Q: Which surface does this minibinder cover on its target, a DUF429 domain-containing protein from Candidatus Altarchaeota?

A: It stretches from an acidic pocket, across a hydrophobic patch between helices, to a helix and its adjoining loop. All structures and binding effects here are computed, not measured.

Q: The target sequence is: MKVVGIDLAGNPKNDTGFCSMEVKDDKKHVSTQILHSDSEIIDKLKEIKPELIAIDAPLTYKGVNRKCDNDLQKYGALPVTLRGMEVLAKRGTKLADELKRMNFKFIEVFSTATAKILGFHDKKETVMQKNLIKSGIEGDVGRRFLTKDELDAIFAAMTAYLYVSNSTETIGDDNESIIIPKV

The starting binder is: MSKRRPPSKQRPPDDDPAAGVDDSPEGRARRAAFVAEPFNPIDVPFTPGADDEAQLLDYFRRNPQ

Computed backbone of the complex, before any changes:
């Protein structure tokens, strides 16, 4: 089984975290990298052919606040109408439309909420990385210091894994929703 | 941490990493048990209270490539 997590930046000049997770014989192996353009992201997805893609970004934008963001405010979700969030939501919506045309399966996730719900979250990135190693996740997470963007991509990939394992909740409404681990 | 949040003043006033989470001993135990169940925890040479960066660096050196 292969899943992908993406920590999407609003501006392509900024770093996008990308995580491929392979699950075999109950072992989870992650490969992480930094990408920038939508073309780089799509090219990697075509190589991997993941069963599911989890994207840590709004994948809908209608110029009004979303119920799913309001429902997750306690985890720090912000409305898509805020200036920095609007840029991200527009990029996320465009990427989602492209993935849909290519018959990729994808979900919207919130990496900070996943990290908090599962008990991995810490202010220090090194503590979060130690928590991920202790959970038995193998690969790049155990071989080098990861950036914040790469760690968030791992939490997105973990949410995709939990979704295919029927261990998630859907927050929001029929049109705009965020997938989180069962609390 | 997540890029879904723009940097700075647009964040809710509650920046607590545990916001919205049951932080009682029972809540912490439930989260720890859930992490163990889906992810197959392993023994690691991490000592509480020690330097996190140094421990990670030692771990990487013991597990190259």
């Amino acid at each position: 089984m292969k899943v992908v997590g993406i920590d999407l930046a609003g501006n392509p000049k900024n770093d996008t975290g990308f995580c491929s997770m392979e699950v075999k014989d109950d072992k989870k192996h992650v490969s992480t990298q930094i990408l920038h353009s939508d073309s780089e992201i799509i090219d990697k997805l075509k190589e991997i052919k993941p069963e599911l893609i989890a994207i840590d970004a709004p994948l809908t934008y209608k110029g009004v606040n979303r119920k799913c963001d309001n429902d997750l405010q306690k985890y720090g979700a912000l409305p898509v109408t805020l200036r920095g969030m609007e840029v991200l939501a527009k990029r996320g919506t465009k990427l989602a439309d492209e993935l849909k045309r290519m018959n990729f399966k994808f979900i919207e996730v919130f990496s900070t909420a996943t990290a908090k719900i599962l008990g991995f979250h810490d202010k220090k990135e090194t503590v979060m990385q130690k928590n991920l190693i202790k959970s038995g996740i193998e690969g790049d997470v155990g071989r080098r210091f990861l950036t914040k963007d790469e760690l968030d991509a791992i939490f997105a990939a973990m949410t995709a894994y939990l979704y295919v394992s029927n261990s998630t909740e859907t927050i929001g409404d029929d049109n705009e929703s965020i997938i989180i681990p069962k609390v | 941490m997540s890029k879904r949040r723009p940097p700075s003043k647009q964040r809710p006033p509650d920046d607590d990493p545990a916001a919205g989470v049951d932080d009682s001993p029972e809540g912490r135990a439930r989260r720890a048990a859930f992490v163990a169940e889906p992810f197959n925890p392993i023994d690691v040479p991490f000592t509480p209270g020690a330097d996190d960066e140094a421990q990670l660096l030692d771990y990487f050196r013991r597990n190259p490539q």

What happens with arginine in place of the binder's Phe60?

A: Phe60, in the second helix, rests against the target loop from Gly142 to Phe145. The mutant is predicted to bind much more weakly. No reliable pose emerges, suggesting that a flexible, charged chain cannot replace the ring.

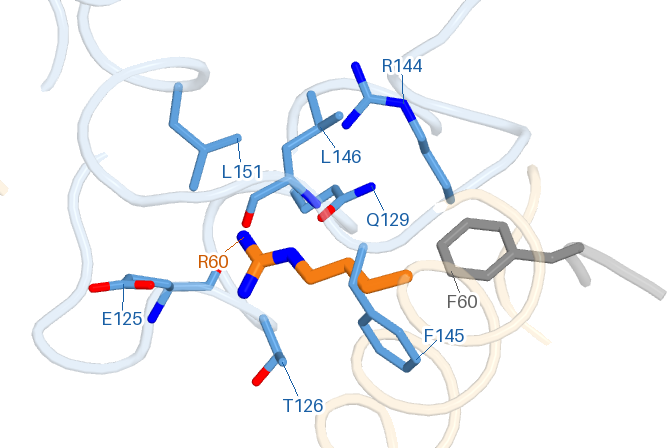
Arginine in place of Phe60 near target Arg144 and Phe145, overlaid on the earlier pose, with the old side chain gray, the new orange and target residues blue. Throughout, dashed lines are the polar contacts of just the one model drawn; some don't hold up in repeat predictions, and the text doesn't count them.

Q: And isoleucine in place of Phe39?

A: This loop residue nestles among target residues including Ile137, Met158, Tyr161 and Leu162. The mutation is predicted to destabilize the complex. The binder's placement becomes uncertain; isoleucine probably fills this hydrophobic patch less well.

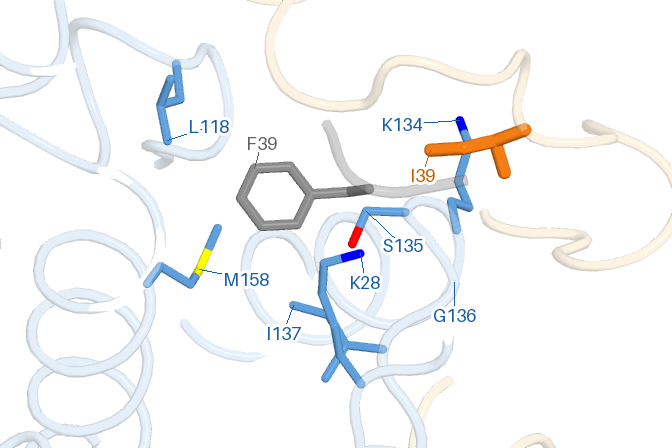
Isoleucine in place of Phe39, overlaid on the earlier pose near target Ile137 and Met158.

Q: What about lysine in place of Arg31?

A: Arg31, in the first helix, touches target Ile117 and Gly119. The mutation is predicted to be neutral. The binder shifts and lysine keeps only the Gly119 contact, but another long cation apparently suffices.

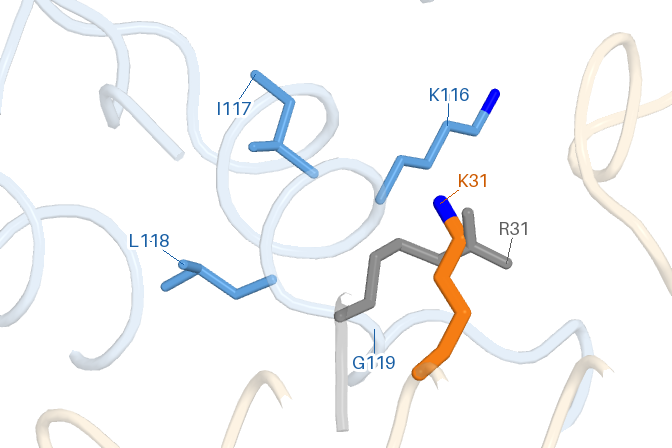
Lysine in place of Arg31, beside target Ile117 and Gly119.

Q: Arginine in place of Glu53?

A: Glu53, in the second helix, only grazes target Thr126 and Phe145. This mutant is predicted to bind more tightly and becomes the running best. Arginine lies against Phe145, plausibly pairing its cation with the ring. Binder Phe34 also gains contacts with target Ser167, Lys182 and Val183, which may contribute.

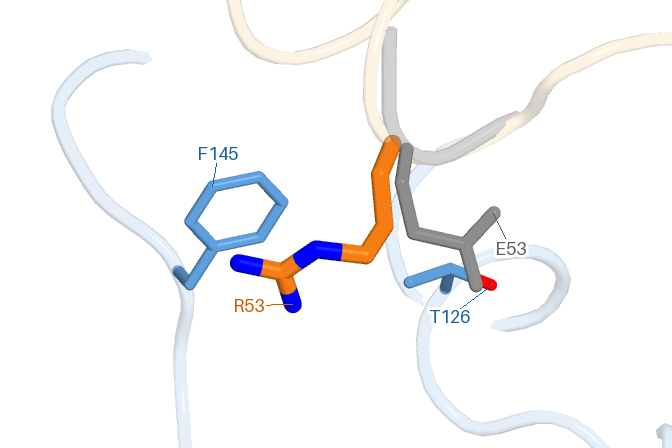
Arginine in place of Glu53, beside target Thr126 and Phe145.

Q: How does tryptophan in place of Tyr59 fare?

A: Tyr59, on the same helix, meets target Ile133 and Gly142. The mutation is predicted to stabilize the complex and is carried forward. Tryptophan has the same partners, perhaps covering them more fully, although binder Phe39 loses contact with target Tyr161 and Leu162.

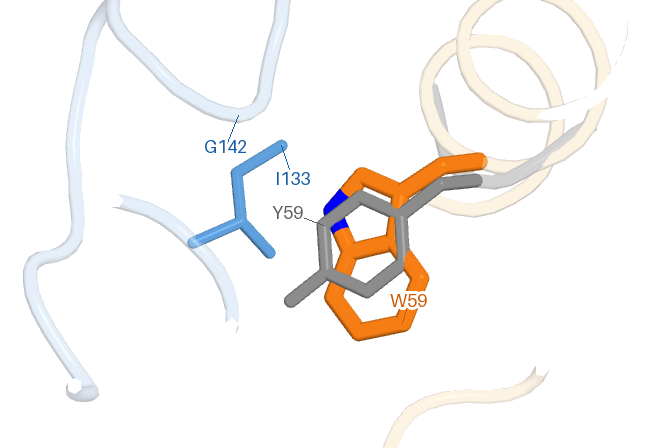
Tryptophan in place of Tyr59, beside target Ile133 and Gly142.

Q: Aspartate in place of Asn40?

A: This loop asparagine hydrogen-bonds to the backbone of target Asp26, while its own backbone pairs with that of target Ser135. The mutation is predicted to be strongly deleterious. No dependable pose remains, possibly because aspartate cannot donate the side-chain hydrogen bond and brings negative charge near Asp26.

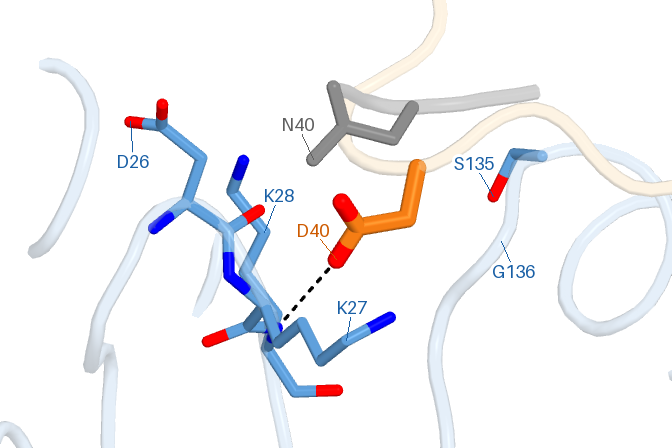
Aspartate in place of Asn40, near target Asp26 and Ser135.

Q: And isoleucine in place of Phe34?

A: From the first helix, Phe34 reaches target Leu118, Leu162, Ser167, Lys182 and Val183. The mutant is predicted to bind about as tightly as the running best. Only the Val183 contact survives, so the ring may contribute less than its reach suggests.

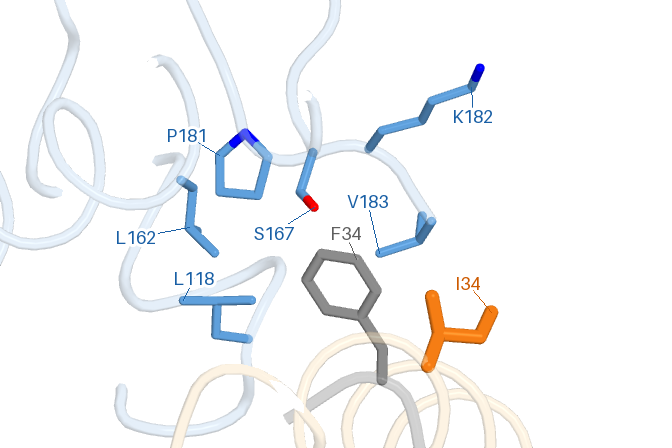
Isoleucine in place of Phe34, near target Leu118, Leu162 and Val183.

Q: Threonine in place of Ile42?

A: Ile42, in a loop, touches target Lys134 and Gly136 and shares a backbone hydrogen bond with Lys134. The mutation is predicted to destabilize the complex greatly. The binder cannot be placed confidently; a smaller, polar side chain may no longer support that backbone pairing.

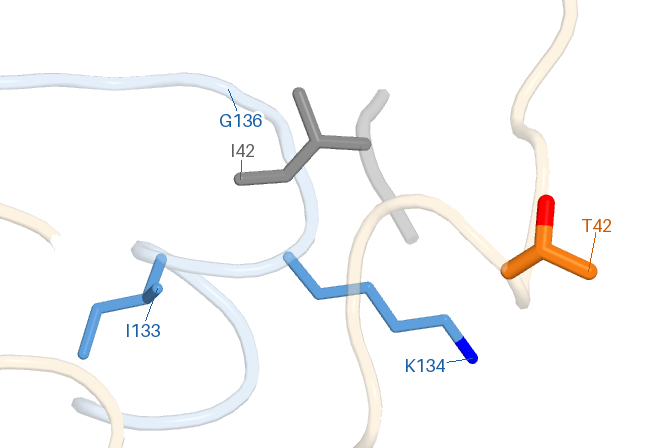
Threonine in place of Ile42, overlaid on the earlier pose near target Lys134 and Gly136.

Q: What about proline in place of Val44?

A: Val44, in the same loop, leans on target Lys134. The mutant is predicted to bind far more weakly. Its pose is unresolved, perhaps because proline restricts the backbone and distorts the loop.

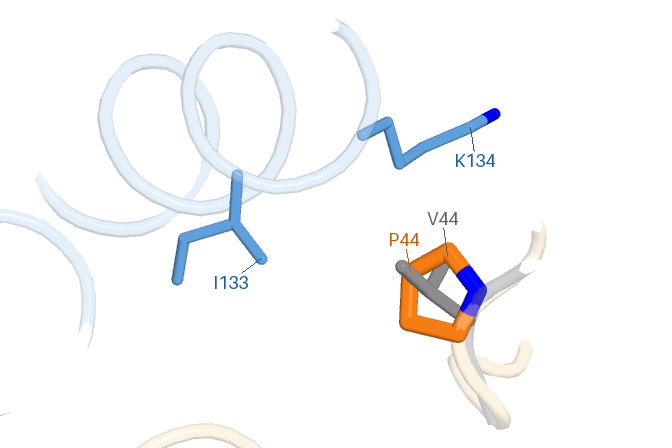
Proline in place of Val44, near target Ile133 and Lys134.

Q: Aspartate in place of Gln65?

A: The binder's C-terminal residue just brushes target Arg143. The mutation is predicted to be neutral. Aspartate forms a salt bridge with Arg143, but at a chain end, mobility and competing water may cancel the benefit.

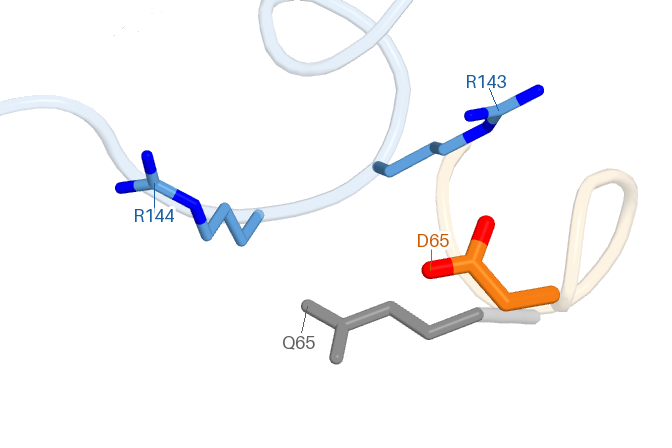
Aspartate in place of Gln65, near target Arg143 and Arg144.

Q: And tryptophan in place of Arg31?

A: In the running best, Arg31 lies against target Ile117 and Leu118. The mutation is predicted to be highly deleterious. No convincing pose is found. Since lysine is tolerated, either the rigid bulk or the lost charge could be responsible.

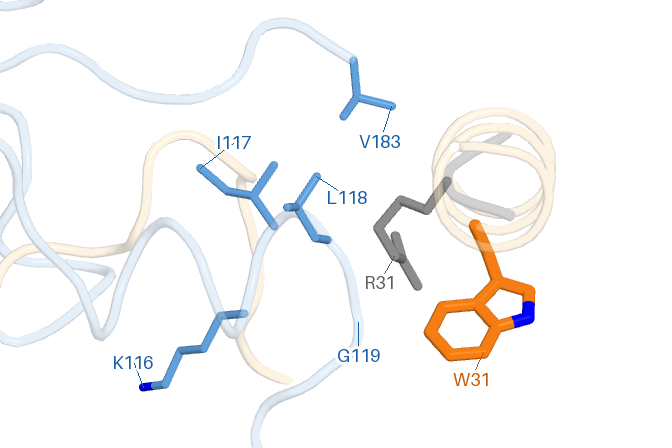
Tryptophan in place of Arg31, overlaid on the earlier pose near target Ile117 and Leu118.

Q: Isoleucine in place of Phe60?

A: Phe60 still lines the target loop from Gly142 to Phe145. This mutant is predicted to bind much more weakly. As with arginine, the pose is uncertain, suggesting that the site needs a flat ring rather than hydrophobicity alone.

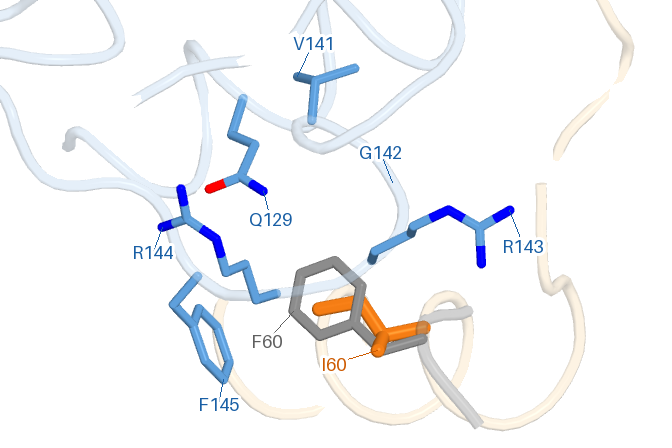
Isoleucine in place of Phe60, near target Gly142 through Phe145.

Q: What does aspartate in place of Leu57 do?

A: Leu57, in the second helix, contacts target Phe145. The mutation is predicted to leave stability about unchanged. Aspartate scarcely reaches the ring, so this contact seems dispensable.

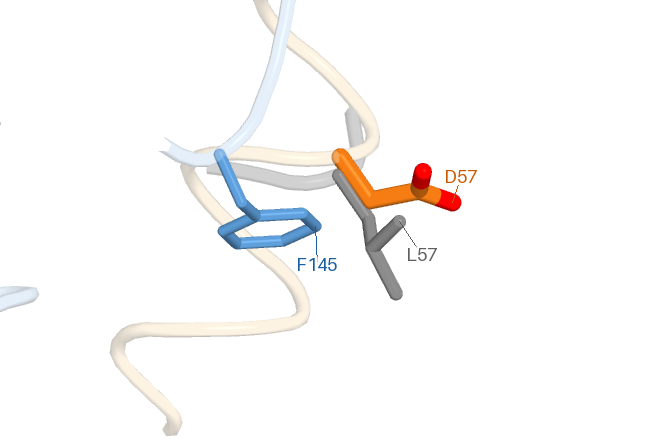
Aspartate in place of Leu57, near target Phe145.

Q: Isoleucine in place of Arg30?

A: Arg30, in the first helix, touches target Val183. The mutant is predicted to bind more weakly. Isoleucine finds no lasting partner, and among other shifts, binder Gly20 loses its hydrogen bond to target Tyr75. Arginine's reach may help position this region.

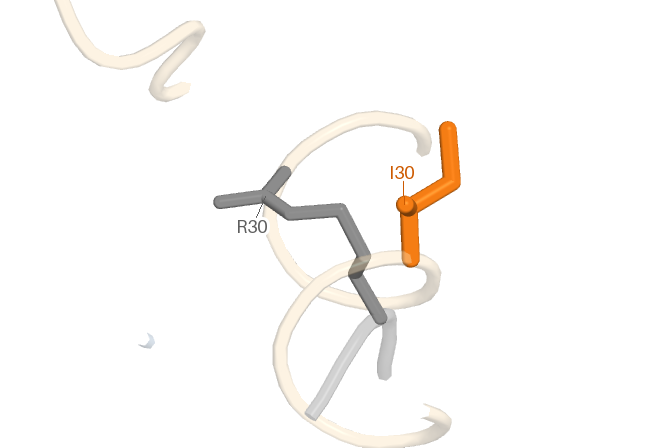
Isoleucine in place of Arg30, with the old binder overlaid on the new pose and no target residue close enough to draw.

Q: How about threonine in place of Met1?

A: In the running best, this N-terminal residue has no consistent target contact. The mutation is predicted to be neutral. Threonine merely skims target Asp7, Lys148 and Asp152, probably too lightly to matter.

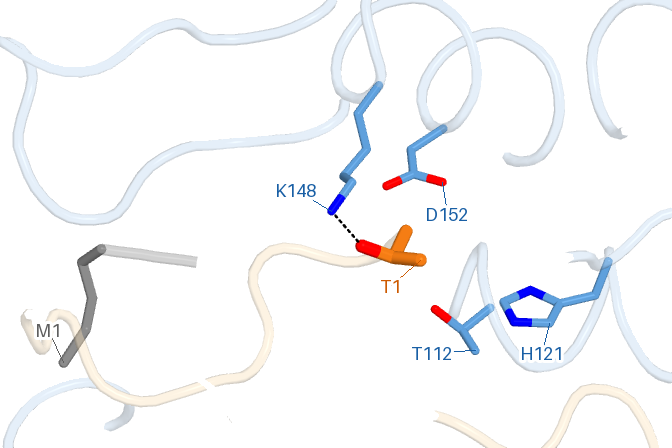
Threonine in place of Met1, near target Lys148 and Asp152, with the old binder overlaid on the new pose.

Q: And valine in place of Pro38?

A: Pro38, in the first helix, touches target Leu162, and its backbone hydrogen-bonds to target Lys28. The mutation is predicted to be beneficial and is kept. That bond disappears, but valine meets target Tyr161 and Leu162, and binder Phe39 regains both while leaving target Ile137. A freer backbone may fit this hydrophobic patch better. Phe39 regains those partners in neutral mutants too, so that alone does not explain the gain.

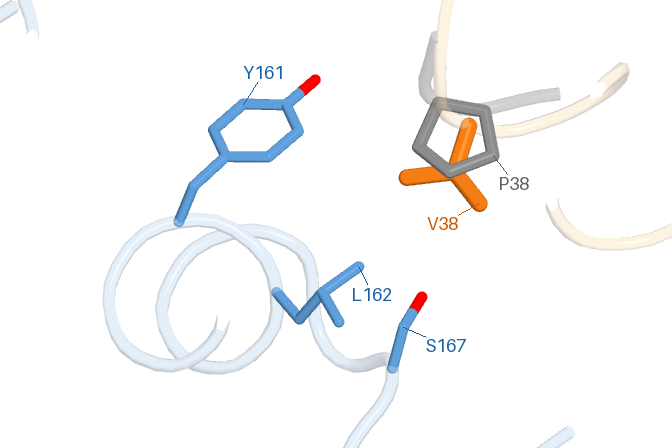
Valine in place of Pro38, beside target Tyr161 and Leu162.

Q: Which design is best overall?

A: The one combining Val38, Arg53 and Trp59, which is predicted to bind much more tightly than the start. Its sequence is: MSKRRPPSKQRPPDDDPAAGVDDSPEGRARRAAFVAEVFNPIDVPFTPGADDRAQLLDWFRRNPQ

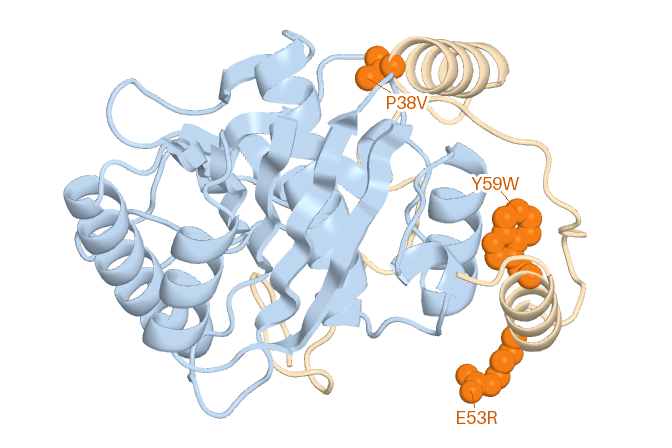
The final complex, with the target pale blue, the binder pale orange and the mutated side chains as orange spheres.

Q: What does this target want from a binder?

A: The predictions favor aromatic rings at binder positions 39 and 60, against the target's Met158 patch and Gly142 loop respectively. Around them, they favor valine at 38, arginine at 53 and tryptophan at 59. Binder Lys3 and Arg4 form salt bridges in the acidic pocket, with target Asp7, Asp149, Asp56 and Glu108, though no mutant tests them.

They also favor keeping binder Asn40 for its hydrogen bond, Ile42 and Val44 as branched hydrophobic residues against target Lys134, arginine at binder position 30 and a long cation at 31. Binder positions 1, 34, 57 and 65 tolerate the mutations tried. The changes to avoid, on these predictions, are removing either key phenylalanine ring, putting tryptophan at 31, and introducing an acid at 40, a small polar residue at 42 or proline at 44.